# Binding the BTB domain of Kelch-like protein 13: a review of the antibody interface

One tyrosine dominates this site. It sits on a helix of the target, and the heavy chain of the starting antibody gathers around it with leucine and phenylalanine side chains from all three of its CDRs. The target is the BTB domain of human Kelch-like protein 13, a protein that serves as a substrate adaptor for a cullin-3 ubiquitin ligase. Structures and binding effects alike are computed here, not measured.

Target sequence: CDVTLMPGDTDDAFPVHRVMMASASDYFKAMFTGGMKEQDLMCIKLHGVSKVGLRKIIDFIYTAKLSLNM

Starting antibody, heavy and light variable domains: VH: EVQLVQSGAEVKKPGESLKISCQAFGYTFDLAFYEWIRQMPGQGLEWIGLIFPAISKTNYNENFKGQATLSADKSSSTAYLQWSSLKASDTAMYFCARLGFDFETGEEREYWGQGTMVTVSS VL: DVVMTQTPLSLPVTPGEPASISCTSGQSLLYDGRFNLLHWYLQKPGQSPKLLIYKASNRFSGVPDRFSGSGSGTDFTLKISRVEAEDVGVYFCSQRLASPYTFGQGTKLEIK

A model of the two together, with the target as the first chain:
């Protein structure tokens, strides 16, 4: 894991792989590339995003990506 | 319904600056990326850069660094492109585009504004 | 900058017949061995570009199934199985692998 996403409504932390998220989504690719040079770990607080919503999207990207790419 | 409304056409002289706006309607402004792309007459598309207002992140086409400046005003839900020291070769239709993500459905959506024609002539 | 090359640049077609547009990139667009970060846009006359196909082969919401995309690495194709009058416009391929994001020159599709 090389970046941490945090929901807006809690202090929970969701460590993810930038490449995994970026490969599934132009949105996350744009978020994790450019303007951020050589940080090993980065935390991004997603104000307005719930813990439940963020968890579902991360799980979907990791699960659906494995299913769809086979 | 999501809509991006850009400011009106402009006629400029070489050496003048430009500031055009892109106002977003119908969704959360600061959790989307606002991109700027230009289209010179009879030619293709050039990506200028993007801004993510939620954390004030910008990424610029290196070819336009020092000329283009992207900004956003959360209170008016408006993204801005500023261009310094215009040249005749900067004559183009300038588009903004919104890349949003729906954290409830996983749906990713891309919408473009109507464009702003900028003419630079002596 | 990643160069994107489209052929043909002008494409006159008879309504009801198929059309095919080729896009070649100066480097592989396959990201992490998983997805090709190649998109297709249609700009109808007097309009802004609209996303048509994302990640080489996925139709964007609302896009008719007569449009399909294929290819991998550096060579990509957009196909229209039966061209309709509403398909007139300029088609652009675009890469999102590397900044700056770049576009092909455009292919103008016209009814002949």
């Amino acid at each position: 894991c090389d970046v941490t996403l945090m929901p807006g409504d809690t202090d929970d932390a969701f460590p993810v792989h930038r490449v995994m998220m970026a490969s599934a989504s132009d949105y996350f690719k744009a978020m994790f590339t450019g303007g951020m040079k050589e940080q090993d770990l980065m935390c991004i607080k997603l104000h307005g995003v719930s813990k439940v919503g963020l968890r579902k999207i991360i799980d979907f990207i990791y699960t659906a990506k494995l299913s769809l790419n086979m | 319904e999501v809509q991006l409304v850009q400011s009106g056409a402009e006629v400029k002289k070489p050496g003048e600056s430009l500031k055009i706006s892109c106002q977003a309607f119908g969704y959360t402004f600061d959790l989307a990326f606002y991109e700027w792309i230009r289209q010179m007459p009879g030619q293709g598309l050039e990506w200028i850069g993007l801004i993510f207002p939620a954390i004030s992140k910008t990424n610029y086409n290196e070819n336009f660094k020092g000329q283009a400046t992207l900004s956003a005003d959360k209170s008016s839900s408006t993204a801005y492109l500023q261009w310094s020291s215009l040249k005749a070769s900067d004559t183009a239709m300038y588009f903004c585009a919104r890349l949003g993500f729906d954290f409830e459905t996983g749906e990713e959506r891309e919408y473009w504004g109507q464009g702003t024609m900028v003419t630079v002539s002596s | 900058d990643v160069v994107m090359t489209q052929t043909p640049l002008s494409l006159p077609v008879t309504p009801g017949e198929p059309a095919s547009i080729s896009c070649t990139s100066g480097q592989s667009l396959l990201y992490d061995g998983r997805f090709n970060l190649l998109h297709w846009y249609l700009q109808k006359p007097g309009q802004s570009p609209k996303l048509l196909i994302y990640k080489a082969s996925n139709r964007f919401s609302g896009v008719p199934d007569r449009f399909s995309g294929s290819g991998s690495g550096t060579d990509f194709t957009l196909k229209i199985s039966r061209v309709e009058a509403e398909d007139v416009g300029v088609y652009f391929c675009s890469q999102r692998l590397a900044s700056p994001y770049t576009f092909g020159q455009g292919t103008k599709l016209e009814i002949k």

Numbering runs sequentially along each chain, so it does not follow antibody conventions. The central tyrosine is target Tyr27. Beside it lie target Asp26 and Lys29, which offer charge, and Ala30, Met31, Val49 and Ile57, which offer greasy surface. The heavy chain covers Tyr27 and the hydrophobic ground around it, while the light chain covers the helix from Val19 to Lys29. Each round below is compared with the baseline, meaning the best design so far.

## Heavy CDR-H3 and the light-chain edge

The first round tests heavy F101Y, in CDR-H3. Phe101 packs against target Tyr27, Phe28 and Ile57. Taken on its own, F101Y appears to disfavor binding in the computed ranking, and the baseline stays as it was. The model does not settle on a placement for Tyr101, so its contacts are unknown. A likely reason is that the added hydroxyl is less at home on such a hydrophobic patch.

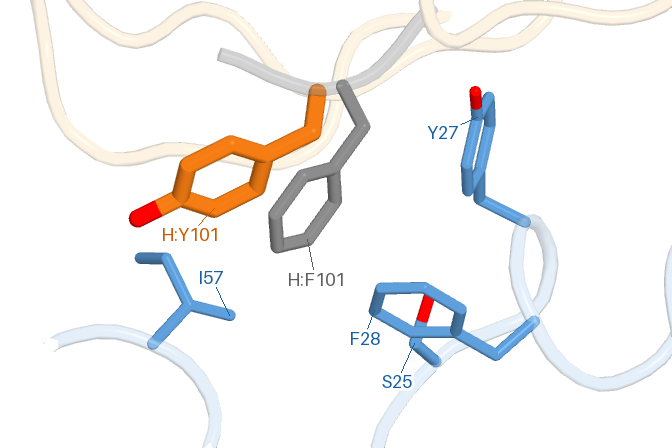
Heavy F101Y, with the old side chain in gray, the new one in orange and target Ser25, Tyr27, Phe28 and Ile57 in blue, the variant laid onto the earlier design's pose. Only one of the repeated predictions is pictured each time, with dashes for its possible hydrogen bonds; the text follows the consensus of the predictions, so the two can differ.

The next mutation is light D32G, in CDR-L1, where Asp32 rests against target Val19. The D32G variant's predicted affinity for the target increases, and Gly32 joins the baseline. Gly32 only grazes Val19. Elsewhere, heavy Phe101 reaches Leu68, heavy Glu104 hydrogen-bonds to Ser50, and the side chain of light Arg34 bonds to the backbone of Ile61, while heavy Lys57 loses a bond to the backbone of Met31. Perhaps a charged side chain simply has little to gain beside valine.

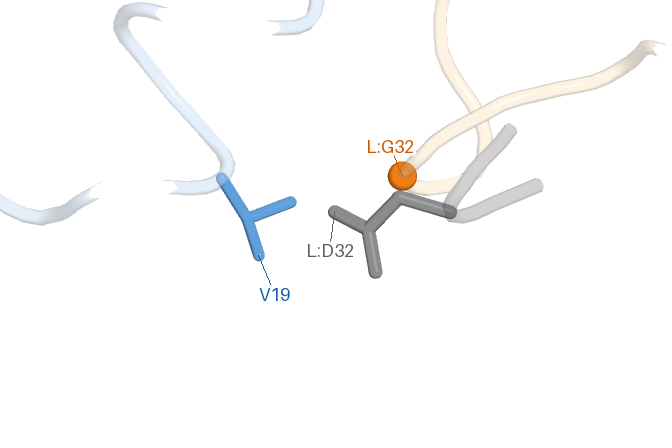
Light D32G beside target Val19.

Light L97N follows, in CDR-L3. Leu97 hydrogen-bonds to target Lys29 through its own backbone. Carrying L97N, the binder is probably no different from the baseline, which keeps Leu97. Asn97 makes the same backbone bond, which may be why the change of side chain matters so little.

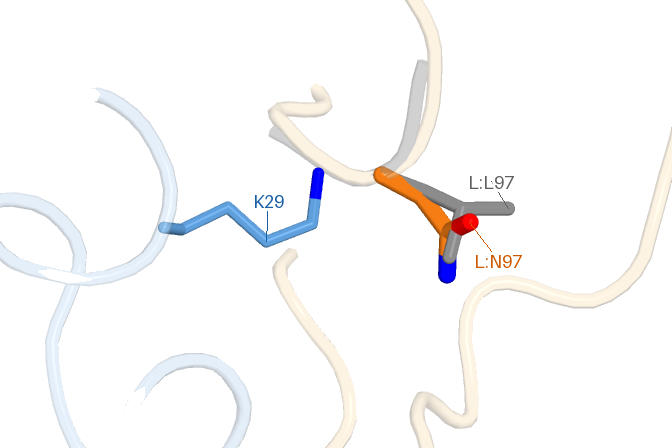
Light L97N beside target Lys29.

Heavy E108P/E110N returns to CDR-H3. The side chain of Glu108 hydrogen-bonds to Ser25 and to the backbones of Asp26 and Tyr27, though its charge sits close to the like charge of Asp26. Glu110 has no steady contact with the target. The takeaway for E108P/E110N is that predicted binding deteriorates sharply, and both glutamates stay. No reliable placement emerges for either new residue. Proline's side chain cannot form hydrogen bonds, so losing those of Glu108 is a plausible cause, although the pair was not separated.

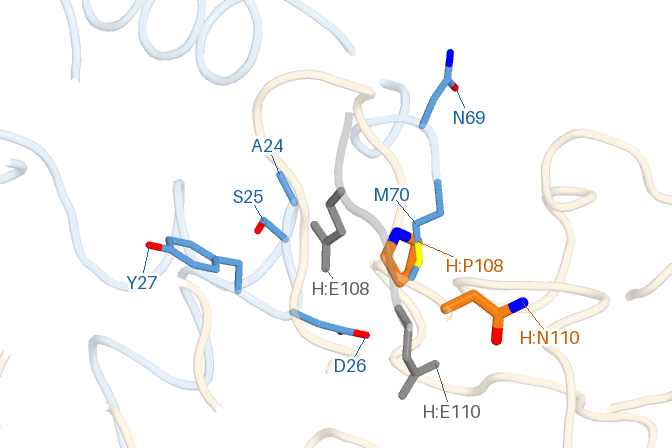
Heavy E108P/E110N near target Ala24, Ser25, Asp26, Tyr27, Asn69 and Met70, the variant laid onto the earlier design's pose.

## Heavy CDR-H2 and light CDR-L1

This round pairs heavy K57V with light G32M. In CDR-H2, Lys57 packs against target Met31 and its side chain hydrogen-bonds to the backbone of Thr33; in CDR-L1, Gly32 just grazes Val19. In the model, K57V/G32M renders the binder much less sticky toward the target, and the baseline is unchanged. Neither new side chain can be placed with confidence. Valine cannot replace lysine's hydrogen bond, which may contribute, but the share owed to Met32 is unknown.

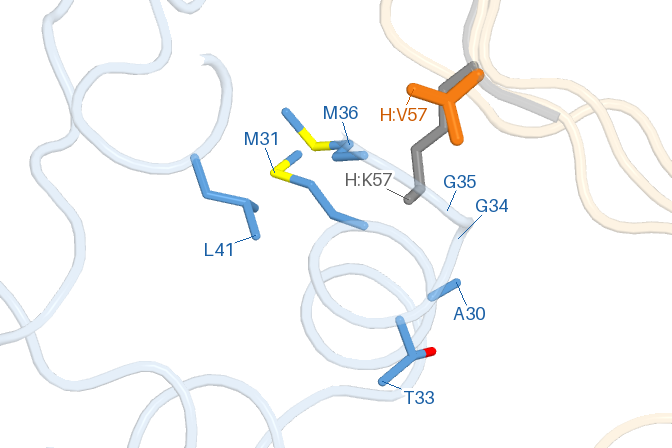
Heavy K57V near target Ala30, Met31, Thr33, Gly34, Gly35, Met36 and Leu41.

Light F35P is also in CDR-L1. Phe35 spreads over target Ser23, Ala24, Lys65, Leu66 and Ser67. Taken on its own, F35P appears to disfavor binding, again as a prediction, and Phe35 remains. The modelled position of Pro35 is too uncertain to read. Proline is smaller and has no aromatic ring, so it probably covers less of this surface.

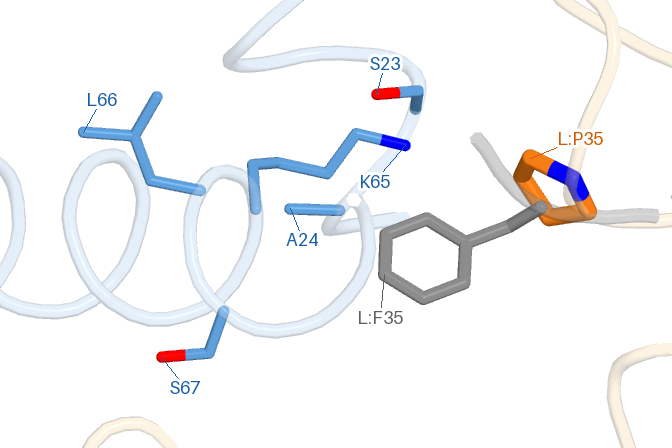
Light F35P near target Ser23, Ala24, Lys65, Leu66 and Ser67.

Heavy L50I/G100Q touches the margins of the heavy-chain contact: Leu50 in CDR-H2 brushes Ala30, and Gly100 in CDR-H3 brushes Tyr27. The L50I/G100Q variant's predicted affinity for the target is maintained, and the baseline keeps its original residues. Ile50 and Gln100 make the same light contacts, while heavy Phe52 loses its packing on Tyr27 and Lys57 its packing on Met31. Both positions have little contact to lose, which fits the flat result.

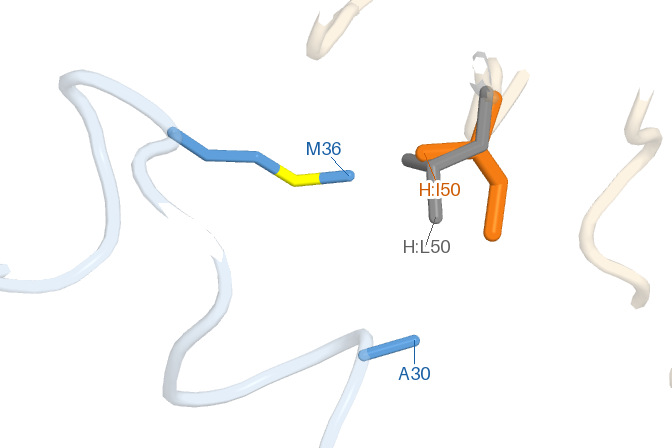
Heavy L50I near target Ala30 and Met36.

Heavy L99S/light S61Q comes next. Leu99, in CDR-H3, packs on Asp26 and Tyr27; Ser61, in CDR-L2, lightly meets Met70. Carrying L99S/S61Q, the binder is probably no different from the baseline, which does not change. Ser99 now only skims Tyr27, and Gln61 forms a backbone-to-backbone hydrogen bond with Met70. Heavy Phe52 gains Ala30, Ile55 gains Met31 and Lys57 bonds to the Met31 backbone, but Phe33 leaves Met31 and Glu108 moves off Asp26. The gains may offset the packing lost at position 99.

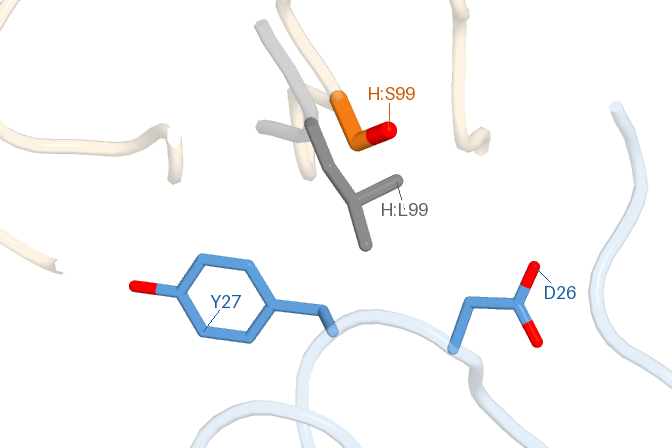
Heavy L99S near target Asp26 and Tyr27.

## Around Tyr27 and the light-chain helix

Light G32R/Y101S changes CDR-L1 and CDR-L3. Gly32 grazes Val19 and Tyr101 grazes Ala30. The takeaway for G32R/Y101S is that predicted binding deteriorates, so neither is kept. Arg32 packs on Val19 and Ser23, while Ser101 has no steady contact. Heavy Leu31 gains His47, but heavy Leu99 leaves Tyr27, light Tyr31 leaves Val19, and light Arg34 loses its bond to the Met20 backbone. The bulky arginine may disturb its neighbors, though Y101S could also play a part.

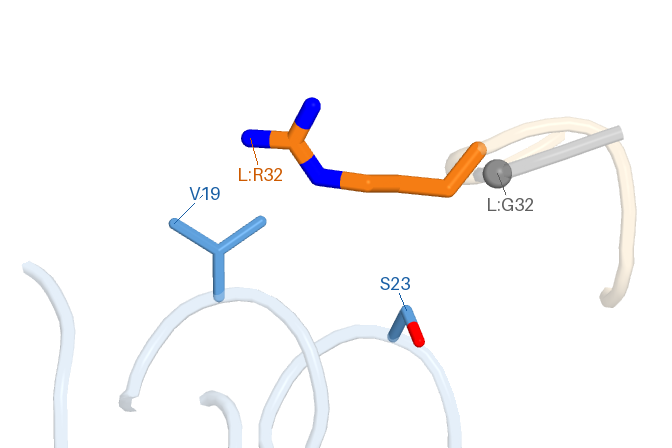
Light G32R near target Val19 and Ser23, the old binder laid onto the new pose.

Heavy F33H changes CDR-H1, where Phe33 packs on Tyr27, Ala30 and Met31. In the model, F33H renders the binder less sticky toward the target, and Phe33 stays. His33 packs on Ala30 alone. Heavy Leu31 gains Gly48, Ile55 gains Met31 and Lys57 bonds to the Ala30 backbone, but Lys57 no longer packs on Met31, Leu99 leaves Tyr27 and Phe101 leaves Leu68. Histidine is smaller and more polar than phenylalanine, a likely handicap on this greasy surface.

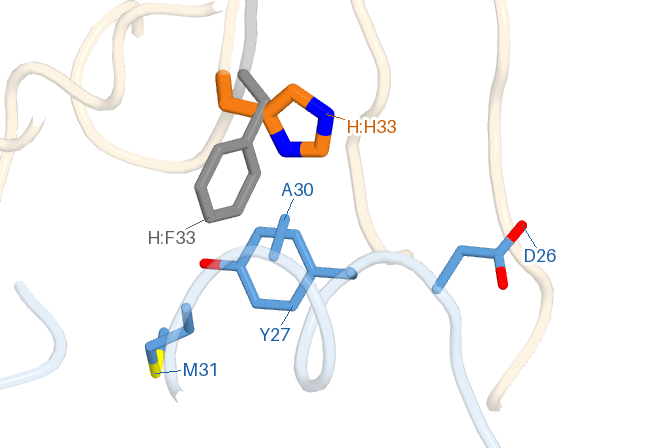
Heavy F33H near target Asp26, Tyr27, Ala30 and Met31.

Light F35H/K55L joins CDR-L1 and CDR-L2. Phe35 covers the same five residues as before, and Lys55 packs on Ser67. Taken together, F35H/K55L appears to disfavor binding strongly, by prediction, and the baseline holds. Neither replacement has a trustworthy modelled position. Histidine is more polar than phenylalanine and leucine lacks lysine's charge; either loss could matter, and the pair cannot say which.

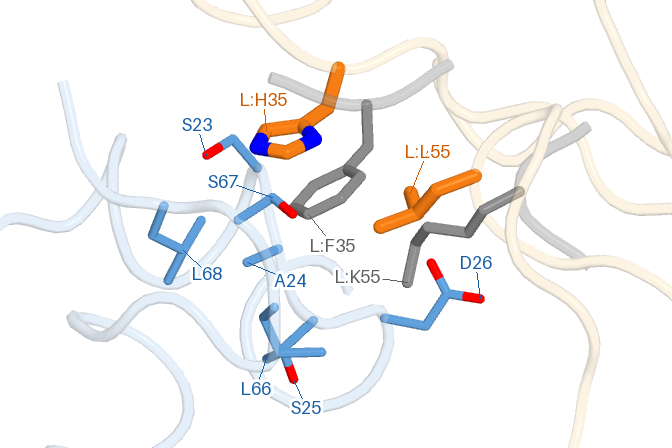
Light F35H/K55L near target Ser23, Ala24, Ser25, Asp26, Leu66, Ser67 and Leu68.

## Heavy CDR-H1, with CDR-L3 and CDR-L2

Heavy F29Y/light L97W comes next. Phe29, in CDR-H1, has no steady contact, and Leu97 holds Lys29 through its backbone. The F29Y/L97W variant's predicted affinity for the target increases greatly, and both mutations enter the baseline. Tyr29 brushes Gly48, and Trp97 keeps the backbone bond. The whole pose shifts: heavy Leu31 packs on Tyr27 and Val49 but gives up its backbone bond to Tyr27, Phe52 gains Ala30, and Phe33 and Lys57 leave Met31. These modest contact changes do not explain so large a gain, nor show which mutation drives it.

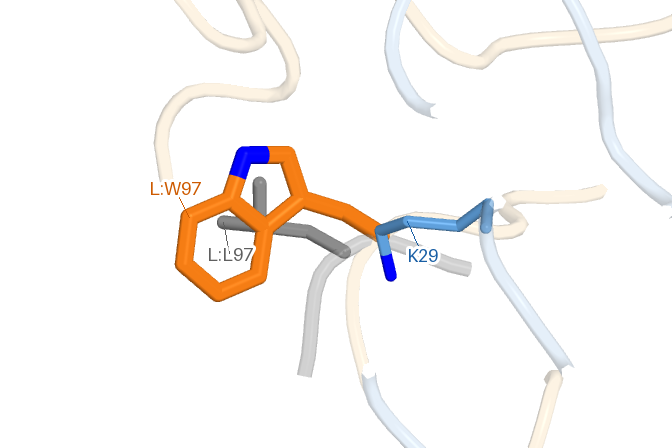
Light L97W beside target Lys29.

Heavy L31V/light K55Y tests CDR-H1 and CDR-L2. Leu31 packs on Tyr27, Leu46 and Val49; Lys55 packs on Ala24 and forms a salt bridge with Asp26. Carrying L31V/K55Y, the binder is probably a much weaker one than the baseline, which stays. Val31 keeps only Tyr27. Tyr55 packs on Ala24 and its side chain bonds to the backbones of Ser25 and Asp26. The pose shifts, with heavy Ile55 gaining Met31 and Lys57 bonding to the backbones of Met31 and Thr33, while heavy Glu107 leaves Phe60 and light Arg96 no longer packs on Asp26. Shorter valine and the lost salt bridge are both plausible causes.

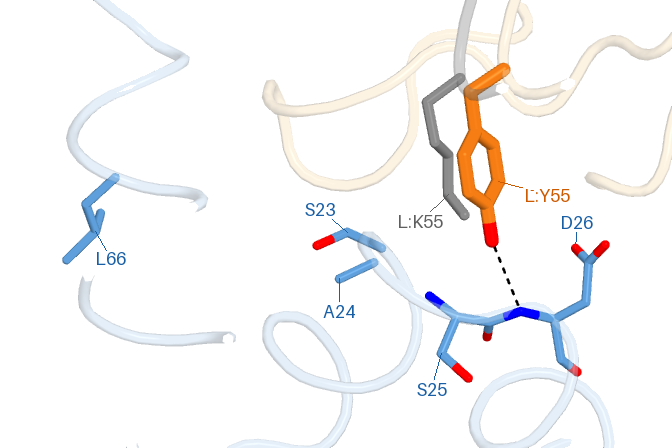
Light K55Y near target Ser23, Ala24, Ser25, Asp26 and Leu66.

## CDR-H3 meets CDR-H1

Heavy F103I/G106L alters CDR-H3. Phe103 packs on Val49, Gly53 and Ile57, and Gly106 skims Lys56, Ile57 and Phe60. The takeaway for F103I/G106L is that predicted binding improves, and both are carried forward. Ile103 touches only Gly53, but Leu106 packs on Lys56 and Phe60. Heavy Tyr29 now packs on Gly53, and its side chain bonds to the backbones of Ser50 and Leu54. Glu110 is no longer close to the like charge of Asp26; light Arg34 loses its Ile61 bond and Phe35 its contact with Leu66. Leucine offers a greasy side chain where glycine has none, which may help, but the two mutations were not separated.

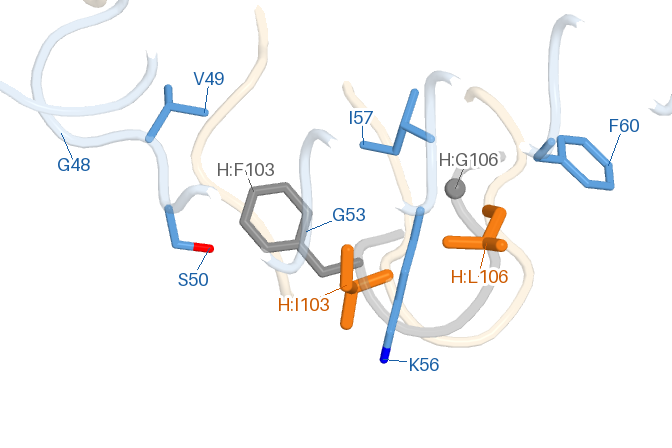
Heavy F103I/G106L near target Gly48, Val49, Ser50, Gly53, Lys56, Ile57 and Phe60.

Heavy L31M/E107V follows. Leu31 packs on Tyr27, Phe28, Leu46 and Val49, and Glu107, in CDR-H3, packs on Phe60. In the model, L31M/E107V renders the binder far less sticky toward the target, and the baseline stands. The new heavy Met31 trades Leu46 for Leu54 and Ile57, and Val107 has no steady contact. Heavy Asp30 gains Gly48, Lys57 bonds to the Thr33 backbone and Leu106 gains Ile57, but Tyr29 loses both hydrogen bonds and its packing on Gly53. That loss at Tyr29 may account for part of the drop.

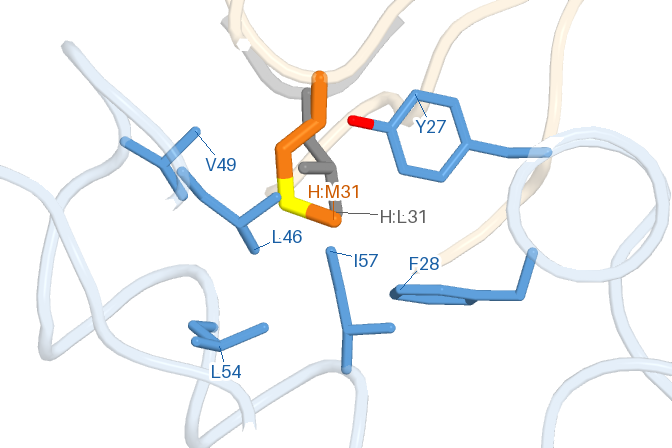
Heavy L31M near target Tyr27, Phe28, Leu46, Val49, Leu54 and Ile57.

Heavy F33Y/light R96D pairs CDR-H1 with CDR-L3. Phe33 packs on Tyr27 and Ala30. Arg96 packs on Asp26, forms a salt bridge with it, and bonds to Lys29 through its backbone. Taken together, F33Y/R96D appears to disfavor binding, as computed, and is not kept. Tyr33 holds the same two contacts. Asp96 packs on Lys29 and pairs with its charge instead, and its backbone bonds to Thr33. In the shifted pose, heavy Lys57 packs on Asp40 and forms a salt bridge with it, and Asn59 gains Gly35, but heavy Tyr29 loses Val49, Gly53 and its Ser50 bond. One salt bridge replaces another, so the weakened hold of Tyr29 is a likelier factor than charge alone.

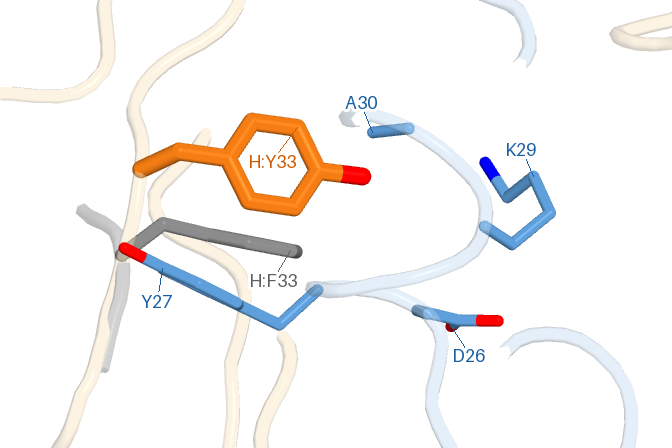
Heavy F33Y near target Asp26, Tyr27, Lys29 and Ala30.

Heavy Y29I/F52D changes CDR-H1 and CDR-H2. Tyr29 packs on Val49, Gly53 and Ile57, with side-chain bonds to the backbones of Ser50 and Leu54; Phe52 packs on Tyr27, Ala30 and Met31. The Y29I/F52D variant's predicted affinity for the target decreases, and the baseline is kept. Ile29 just reaches Gly48. Asp52 packs on and hydrogen-bonds to Tyr27 but leaves Ala30 and Met31. Heavy Asp30 gains Gly48 and Lys57 bonds to the backbones of Ala30 and Met31, while Leu31 leaves Phe28 and Ala54 loses both Leu46 and its backbone bond with His47. Isoleucine's side chain cannot form hydrogen bonds, a probable part of the cost.

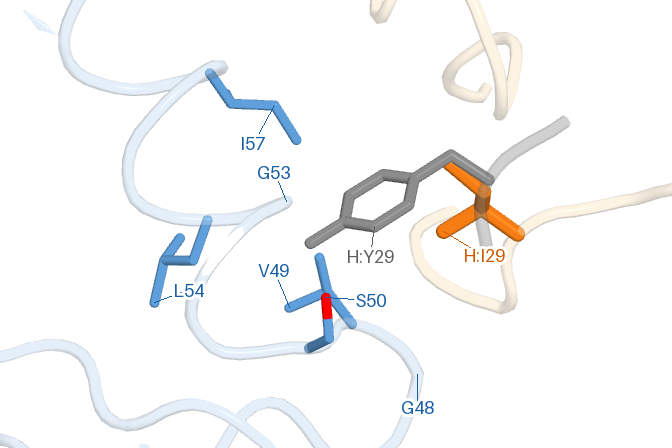
Heavy Y29I near target Gly48, Val49, Ser50, Gly53, Leu54 and Ile57.

## The resulting interface

The best design overall is the one carrying light D32G and L97W with heavy F29Y, F103I and G106L. It is predicted to bind far better than the starting antibody, with a confidently modelled interface.

Final antibody, heavy and light variable domains: VH: EVQLVQSGAEVKKPGESLKISCQAFGYTYDLAFYEWIRQMPGQGLEWIGLIFPAISKTNYNENFKGQATLSADKSSSTAYLQWSSLKASDTAMYFCARLGFDIETLEEREYWGQGTMVTVSS VL: DVVMTQTPLSLPVTPGEPASISCTSGQSLLYGGRFNLLHWYLQKPGQSPKLLIYKASNRFSGVPDRFSGSGSGTDFTLKISRVEAEDVGVYFCSQRWASPYTFGQGTKLEIK

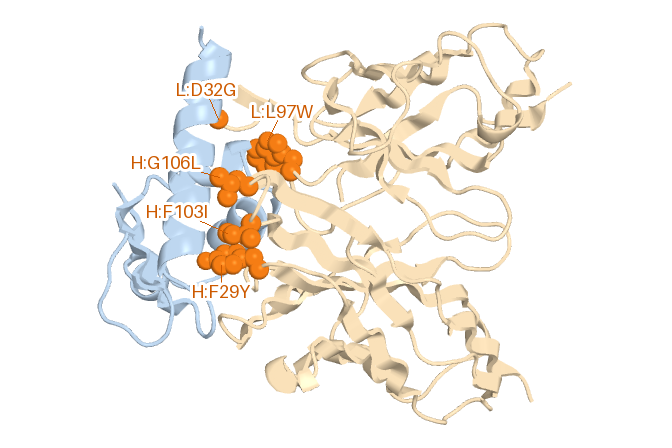
The whole final complex, with the target in pale blue, the binder in pale orange and the side chains that differ from the start as orange spheres.

## What this target wants from a binder

Around target Tyr27, the predictions favor hydrophobic and aromatic heavy-chain side chains. Phe101 and Phe33 have the clearest support, since tyrosine at 101 and histidine at 33 each score worse alone. Leu31 also looks worth keeping: valine and methionine both coincide with large predicted losses, though each came with a second mutation. Phe52 probably belongs in this group, with the same caution.

Near target Ser50 and Leu54, the predictions favor tyrosine at heavy 29, which can pack and hydrogen-bond together. Leucine at heavy 106 suits the ground by Lys56 and Phe60, though its benefit is not separated from that of Ile103.

On the light chain, an aromatic Phe35 is favored over proline, and probably over histidine. Position 32 is best left small: glycine improves on aspartate by itself, while arginine and methionine appear only in weaker pairs. Position 97 holds Lys29 through its backbone and tolerates asparagine; tryptophan belongs to the strongest single step, shared with heavy Tyr29.

Charge needs matching to place. The predictions favor keeping Lys55 and Arg96 on the light chain near target Asp26, and heavy Glu108 for its hydrogen bonds, although every test of these three was a paired one. Heavy Lys57 carries the same qualified support. Heavy positions 50 and 100 seem to matter little, at least for the changes tried.

What to avoid, on these predictions, is polarity added to the greasy surface around Tyr27, bulk at light 32, and any change that pulls heavy Tyr29 away from its backbone partners.